# Fitting a Minibinder to a Chorismate–Pyruvate Lyase Family Protein

A surface that mixes charges, exposed backbone and nonpolar side chains poses a chemical problem: a binder must cover the greasy groups while replacing the water it strips from the polar ones. The target here, a chorismate–pyruvate lyase family protein from Ideonella, presented such a surface across its helices and loops.

Target sequence: MRPVTGQALRWLRAEGSLTMHLRRARAPLTVQVLGQAREPARAEDARPLGLRPGTAVLGRTVLLVGDGRPMVLAHSVVRAAVARGPWRALGGLGSRPLAELLFTRADVDRSPLWQAWLPPAHPLARWVARAWQQATGQPFPGRGVWRRWSCFERQGQSLLVNEFFVPGEVAAWPVRARQRAGRYRRSE

Starting 90-residue minibinder: MSEFNEELREKAYEVMKELIERLRRDPRYDLEDLMMAVHAIKQFKLLLKEHPNISKEDARRISRERLESSEDYKPSVKKVALEAIEEVLS

Predicted complex (target, then binder):
């Protein structure tokens, strides 16, 4: 088991929109779209979606860049057959953050937030490292990756969001709760 | 039992719609505040879904503890989220 430090754990467990937290910590935040295409679902994506591996999905891959620094690779997945239904906005999102679609609508519910360590040899970790290098021109700066994921439900249809963190880099990120850490003691 | 849970979940949806409209009109709250308030109500809905037999008292206690212990919420957002959860449970 890989131990997770307090700083990294706070980022991996951050509630709500990771994009929003990153923007607060490292403005300006930009979304670099790396690709959006139909693809066969990998096992790691199919399982949370209740699909068989290989089912046709629409995959969207982005790199979240804060103050010019690549921070998180994100991969969103929806079954291709329903990409024209409740999640059709994903197809037209462009470089806009997915978070507004997910977090400002009453009719979108979220599953629990799950995390897992992916060792360097894991196929998904290797895919993340390749996507990172292709996007940044730099080698992936970690050995292995933390995967954080949840499903969003709308009208009975699921959207999976994966967020991939570099372990050493997460520990070096700015403190998210600087304003909350300085919260004044209430007088009695 | 599942009927009770569904009734509360439907009420949470309606309370959440009203909260969204209210916060959009209120200049004291920005987009991030709105998103976090909505997230808090959705976590409450998730609690009800994962624990279909939970009592209102336990649902209230757990939701309050989660929000009060979190460092991800501004105090003003915790307050409006807890008020909305109380409205659902009333």
């Amino acid at each position: 088991m890989r131990p997770v430090t307090g700083q990294a754990l706070r980022w991996l467990r951050a509630e709500g929109s990771l994009t929003m937290h990153l923007r607060r910590a490292r403005a300006p935040l930009t979304v670099q779209v790396l690709g959006q295409a139909r693809e066969p679902a990998r096992a790691e994506d199919a399982r949370p979606l209740g699909l068989r591996p290989g089912t046709a999905v629409l995959g969207r891959t982005v790199l979240l860049v804060g103050d010019g620094r690549p921070m998180v690779l994100a991969h969103s997945v929806v079954r291709a057959a329903v990409a024209r239904g409740p999640w059709r906005a994903l197809g037209g999102l462009g470089s806009r953050p997915l978070a507004e679609l997910l977090f400002t609508r009453a009719d979108v519910d979220r599953s629990p937030l799950w995390q897992a360590w992916l060792p360097p040899a894991h196929p998904l970790a290797r895919w993340v490292a390749r996507a990172w290098q292709q996007a940044t021109g730099q080698p992936f700066p970690g050995r292995g990756v933390w995967r954080r994921w949840s499903c969003f439900e709308r009208q009975g249809q699921s959207l999976l969001v994966n967020e991939f963190f570099v372990p050493g880099e997460v520990a070096a990120w700015p403190v998210r709760a600087r304003q909350r850490a300085g919260r004044y003691r209430r007088s009695e | 039992m599942s009927e009770f849970n569904e009734e509360l979940r439907e009420k949470a949806y309606e309370v959440m719609k009203e909260l969204i409209e209210r916060l959009r009109r209120d200049p004291r709250y920005d987009l991030e505040d709105l998103m976090m308030a909505v997230h808090a109500i959705k976590q409450f809905k998730l609690l009800l879904k994962e624990h279909p037999n939970i009592s209102k008292e336990d649902a209230r206690r757990i939701s309050r503890e989660r929000l009060e212990s979190s460092e991800d919420y501004k105090p003003s957002v915790k307050k409006v989220a807890l008020e909305a959860i109380e409205e659902v449970l009333s």

All structures and effects on binding were predicted by computation, and none was measured. Each mutant was made from the best design so far and compared with it.

## The helical face

The first mutant carried I20Y in binder helix 1, where Ile20 rested against target Ala106. It was predicted to diminish binding. Tyrosine only grazed target Thr104, while binder Lys17 met Ala106, suggesting that the ring fitted poorly in the isoleucine's place.

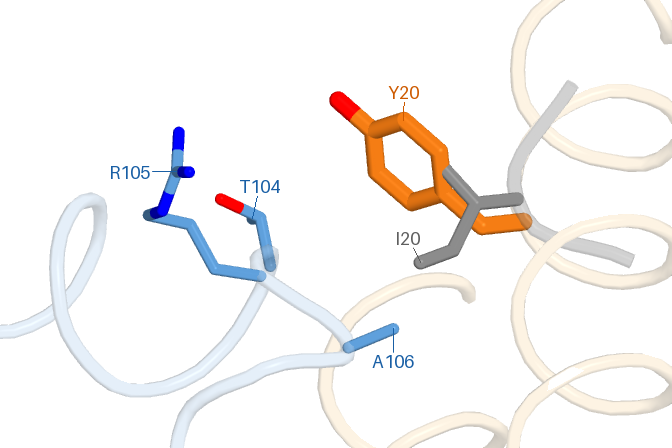
I20Y is shown with the old side chain gray, the new one orange, and target Thr104, Arg105 and Ala106 blue. Only one of the repeated predictions is pictured each time, with dashes for its possible hydrogen bonds; the text follows the consensus of the predictions, so the two can differ.

In helix 2, E32D shortened a glutamate that touched target Met20 and formed a salt bridge with Arg24. The substitution was predicted to boost binding and was carried forward. Aspartate kept those contacts and also paired with target Arg23, so the shorter side chain probably placed its charge better between the arginines.

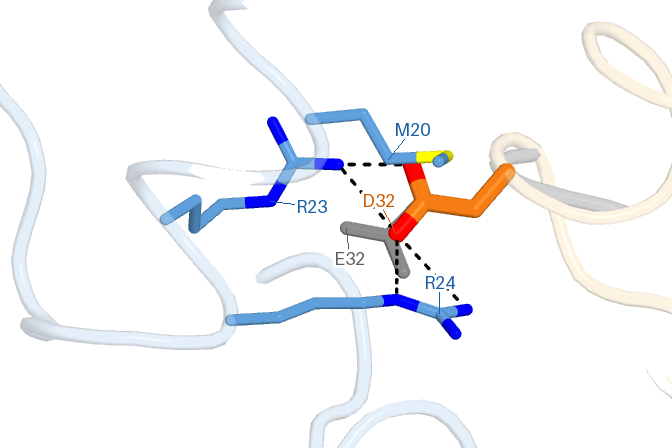
E32D is shown beside target Met20, Arg23 and Arg24.

## The loop beside target Glu15

D72F replaced a loop aspartate that touched target His21, paired with Arg176 and hydrogen-bonded to the backbone of Glu15, close to that residue's negative charge. Predicted binding diminished. Phenylalanine lay against target Arg10, Ala14, Glu15 and His21, but this packing apparently did not repay the lost polar interactions, including binder Ser70's bond to Glu15.

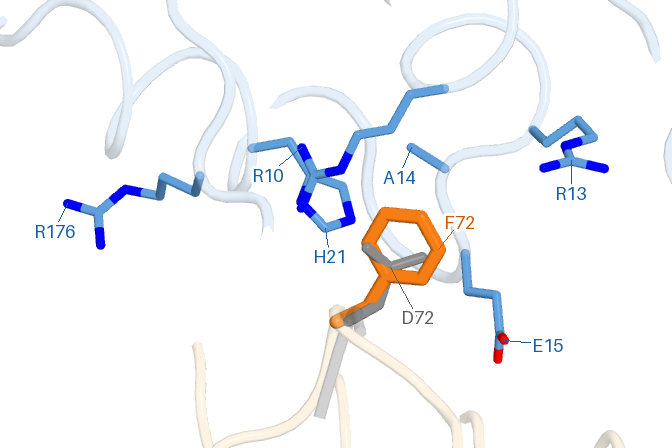
D72F appears with target Arg10, Ala14, Glu15, His21 and Arg176.

S70N exchanged that serine, with its hydrogen bond to target Glu15, for an amide. This was predicted to diminish binding greatly. Asparagine scarcely reached target Glu15 and Gln179, and binder Tyr73 lost its packing against Glu15, suggesting a disturbance of the loop beyond the hydrogen bond itself.

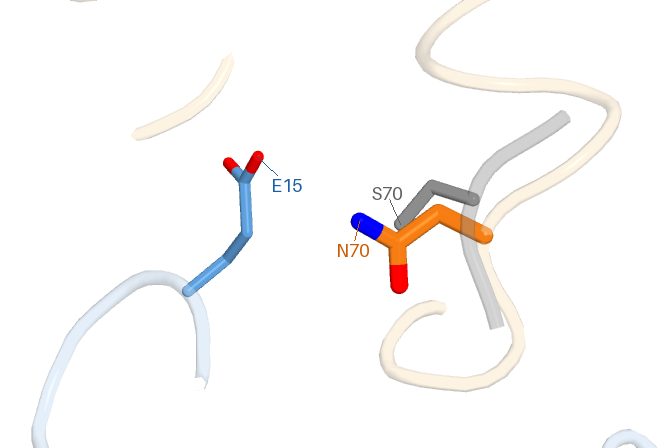
S70N is drawn with target Glu15.

## Along helix 2

Binder Leu46 lay against target Pro112, and L46I moved its branch point nearer the backbone. Modelled binding diminished sharply. Isoleucine left the proline and only brushed target Arg110. Since these isomers are similarly nonpolar, shape or isoleucine's weaker preference for helices was the likely cause.

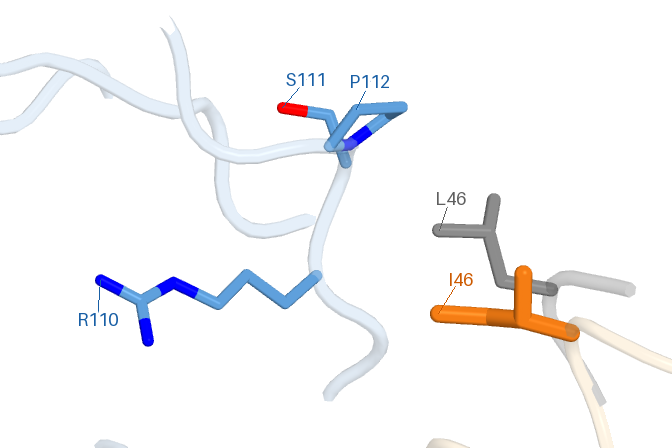
L46I is shown near target Arg110, Ser111 and Pro112.

M36Q put a polar amide in place of a methionine that touched target Glu15 and Met20. It was predicted to diminish binding substantially. Glutamine made only glancing contact with target Arg24, binder His39 lost its hydrogen bonds, and binder Leu46 left target Pro112. Methionine's flexible, nonpolar chain may have helped seat the whole helix.

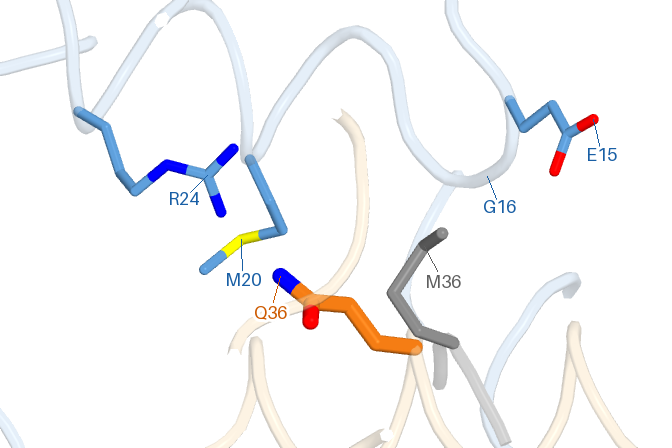
M36Q appears with target Glu15, Gly16, Met20 and Arg24.

The next mutant, K45V, replaced a lysine paired with target Asp109. Binding was predicted to diminish. Valine found no lasting partner, and although binder Tyr13 shifted from target Ala106 and Asp107 to hydrogen-bond with Asp109, this apparently could not replace the salt bridge.

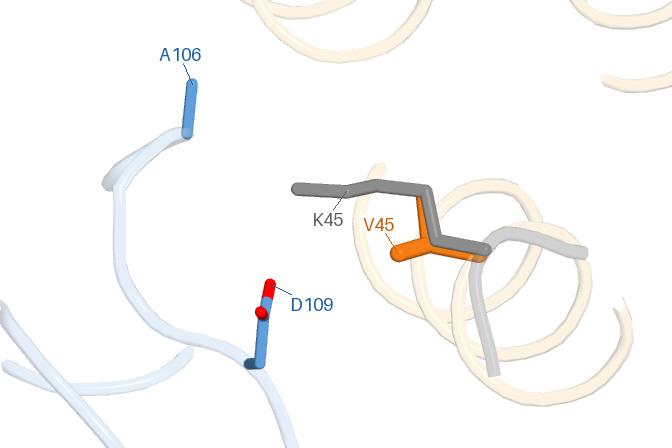
K45V is drawn beside target Ala106 and Asp109.

## The target surface from Glu15 to Arg24

Binder Tyr73 both leaned on target Glu15 and hydrogen-bonded to it. Changing it to methionine, Y73M, greatly diminished predicted binding. The new side chain merely skimmed target Gln179, and binder Met36, Ser70 and Asp72 lost interactions with Glu15. The ring and its hydroxyl probably helped hold the loop in position.

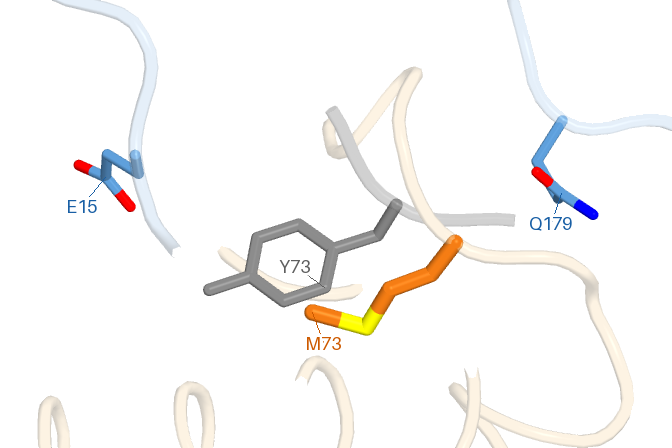
Y73M is shown with target Glu15 and Gln179.

D32R reversed the charge of the aspartate that touched target Met20 and paired with Arg23 and Arg24. Computed binding diminished steeply. Arginine still packed there and hydrogen-bonded to target His21, but it traded the salt bridges for a positive charge beside Arg24, which likely repelled it.

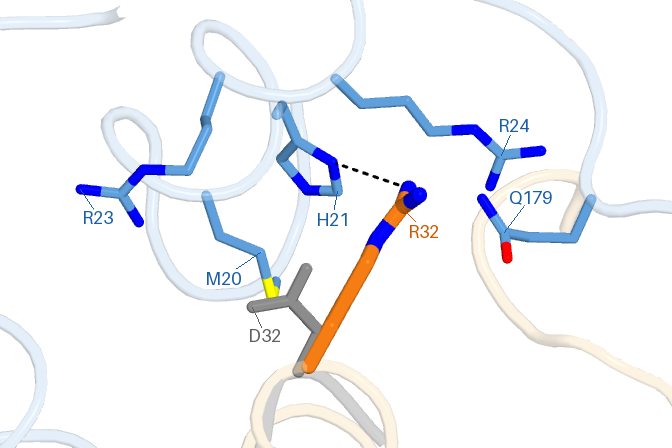
D32R appears among target Met20, His21, Arg23 and Arg24.

H39D introduced an acid where histidine had touched target Glu15 and Gly16, hydrogen-bonding to the former and to the latter's backbone. It was predicted to boost binding, making E32D/H39D the best design so far. Aspartate kept the Gly16 bond, met target Phe103 and formed a salt bridge with Arg110. These gains, with added packing by neighboring binder residues, plausibly outweighed the loss of the Glu15 hydrogen bonds from binder positions 39 and 70.

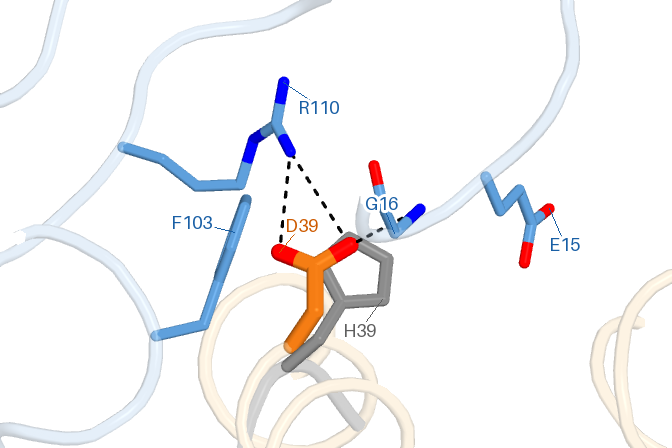
H39D is drawn with target Glu15, Gly16, Phe103 and Arg110.

## Helix 2 and the binder's loops

Y29K altered a loop tyrosine that had no stable contact with the target. The substitution was predicted to diminish binding severely. The mutant could not be placed reliably on the target, so contacts offered no explanation, although the tyrosine may have supported the binder's own fold.

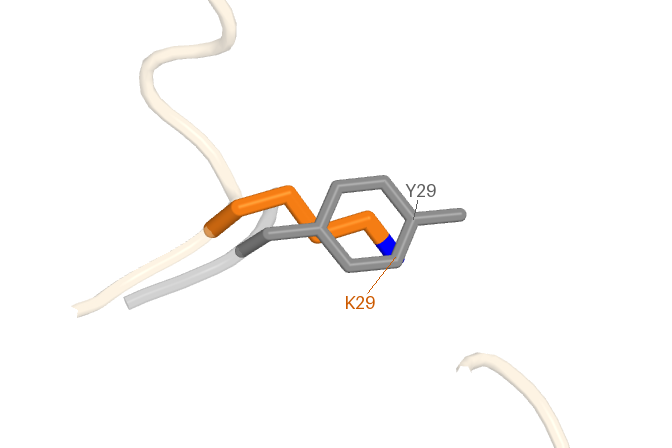
Y29K is laid onto the earlier design's pose, with no target residue near enough to draw.

D39M substituted methionine for the aspartate that engaged target Gly16, Phe103 and Arg110. Predicted binding was greatly diminished. Methionine still lay against Gly16 and Phe103 but made neither the backbone hydrogen bond nor the salt bridge, implying that packing alone was insufficient here.

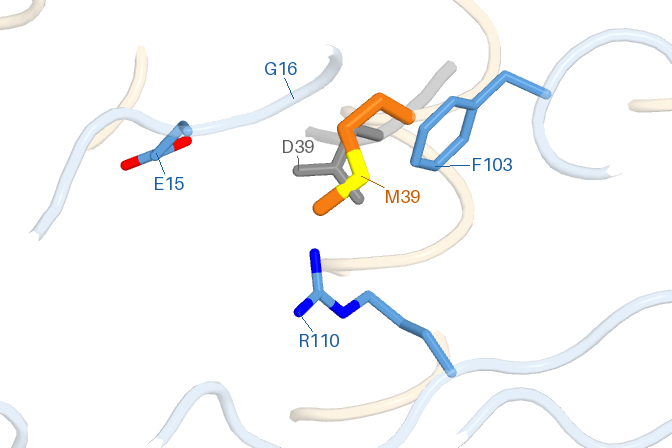
D39M is shown among target Glu15, Gly16, Phe103 and Arg110.

D72F was then made in E32D/H39D, where Asp72 touched target Ala14, Glu15 and His21 and bonded to the Glu15 backbone. Predicted binding was essentially unchanged. The ring contacted target Arg10, Trp11, Ala14, His21 and Val175. In this background the aspartate had no salt bridge with target Arg176 to lose, which may explain why the same substitution cost less than before.

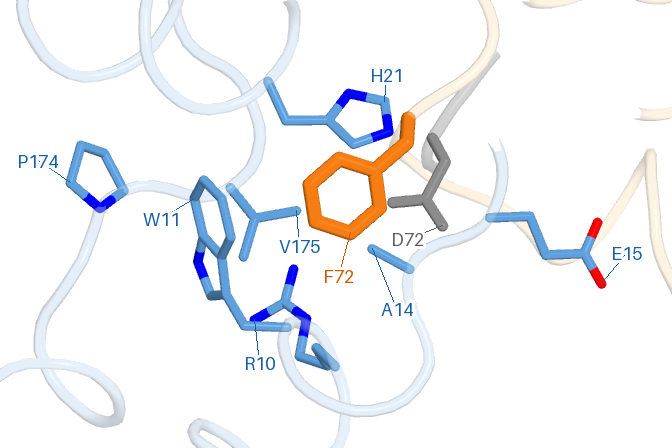
D72F appears with target Arg10, Trp11, Ala14, Glu15, His21 and Val175.

## Around target Thr104 and the interface rim

I20L replaced the helix 1 isoleucine, now against target Arg105 and Ala106, with its isomer. Modelled binding held steady, and isoleucine was retained. Leucine kept those contacts and reached target Thr104, suggesting that either medium-sized aliphatic side chain could cover this patch.

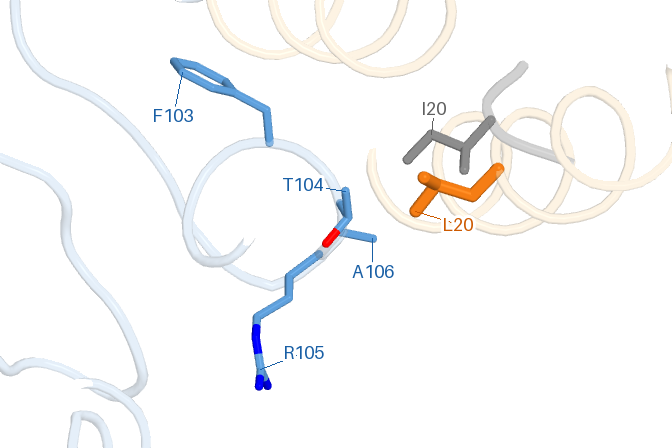
I20L is drawn beside target Phe103, Thr104, Arg105 and Ala106.

On helix 2, L34D placed a carboxylate where leucine had touched target Thr104. It was predicted to diminish binding greatly, and no dependable arrangement of the complex emerged. A charge in nonpolar surroundings, or a weakened helix, could have been responsible, but there were no contacts from which to judge.

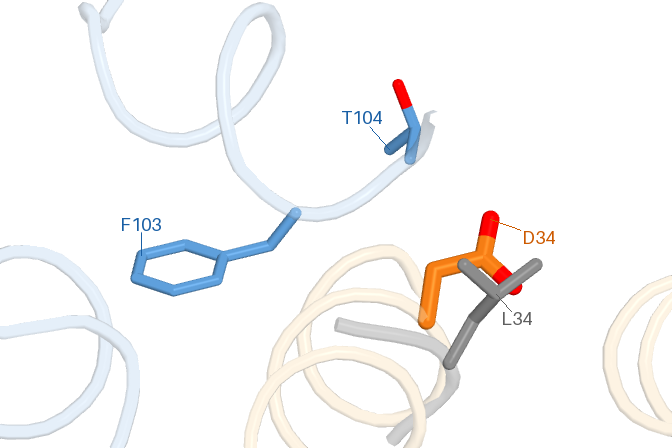
L34D is laid onto the earlier design's pose near target Phe103 and Thr104.

Binder Asp30, in the loop before helix 2, made no persistent target contact. With D30W, computed binding diminished sharply. The binder's position on the target became uncertain, leaving the cause unresolved. Aspartates often cap the start of a helix, a role that tryptophan could not have filled.

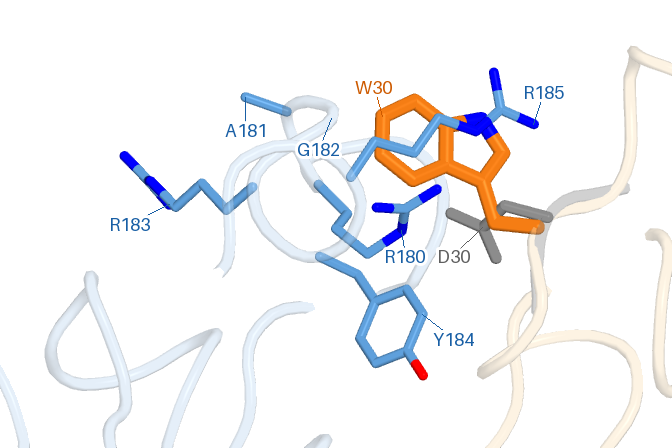
D30W is laid onto the earlier design's pose beside target Arg180 through Tyr184 and Arg185.

M16L exchanged a helix 1 methionine that rested on target Ala106. It left predicted binding about the same and was not kept. Leucine touched the same alanine, so this small nonpolar contact seemed to accept either shape.

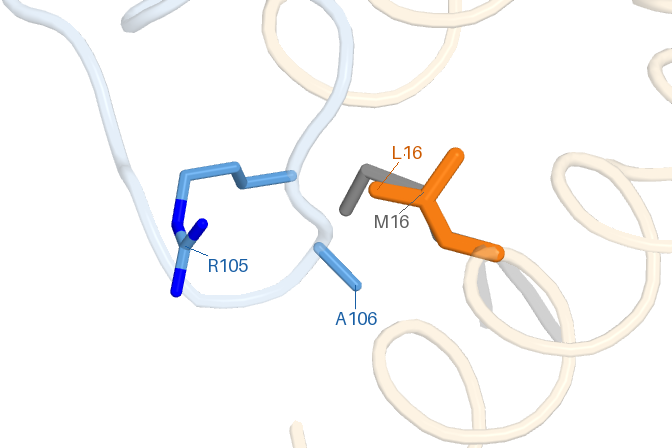
M16L is shown with target Arg105 and Ala106.

D72I put a branched hydrocarbon in place of the aspartate that touched target Ala14, Glu15 and His21 and bonded to the Glu15 backbone. No appreciable change in binding was predicted, and aspartate stayed. Isoleucine lay against Glu15 and His21 while its backbone hydrogen-bonded to target Arg24. That bond and relief from repulsion by Glu15 may have balanced the lost interactions.

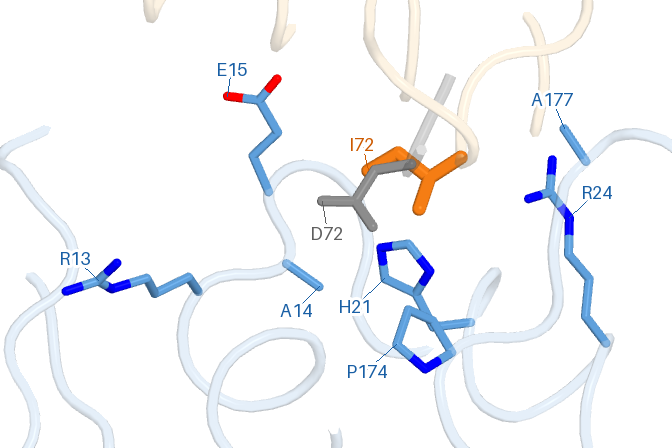
D72I appears with target Ala14, Glu15, His21 and Arg24.

## The interface as a whole

The best design overall was E32D/H39D, whose substitutions together were predicted to boost binding greatly over the starting design. Its interface was modelled with confidence.

Final sequence: MSEFNEELREKAYEVMKELIERLRRDPRYDLDDLMMAVDAIKQFKLLLKEHPNISKEDARRISRERLESSEDYKPSVKKVALEAIEEVLS

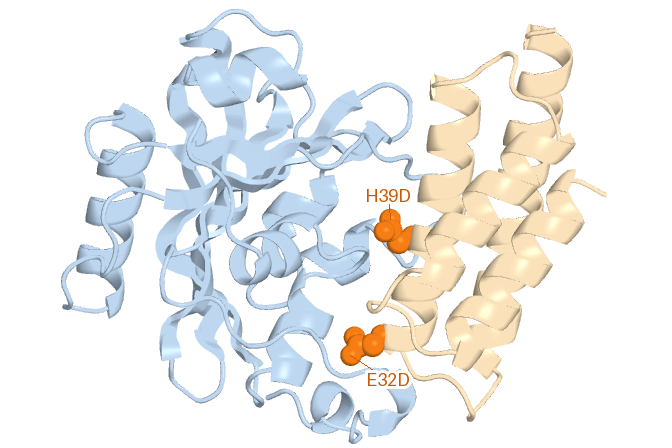
The final complex is shown with the target pale blue, the binder pale orange and the E32D/H39D side chains as orange spheres.

The predictions favored a binder whose helix 2 combined nonpolar packing with well-placed charges. Aspartate suited binder position 32, beside target Arg23 and Arg24, and position 39, between target Arg110 and the Gly16 backbone. Lysine suited position 45, opposite target Asp109. Packing favored methionine at 36, against target Met20, and leucine at 46, against target Pro112. Binder Met35 covered target Phe103, and binder Lys42 bonded to the target backbone at Arg105 and Val108, although neither was varied.

Away from that helix, the predictions favored keeping binder Ser70 and Tyr73 near target Glu15. Binder positions 16 and 20 accepted leucine, and position 72 tolerated nonpolar residues in the final background, all without gain. The changes to avoid were a positive charge at 32, a nonpolar replacement at 39 or 45, an amide at 36 or 70, isoleucine at 46 and tyrosine at 20. Binder Tyr29, Asp30 and Leu34 were also best retained: despite little or no contact with the target, the substitution tried at each greatly diminished predicted binding.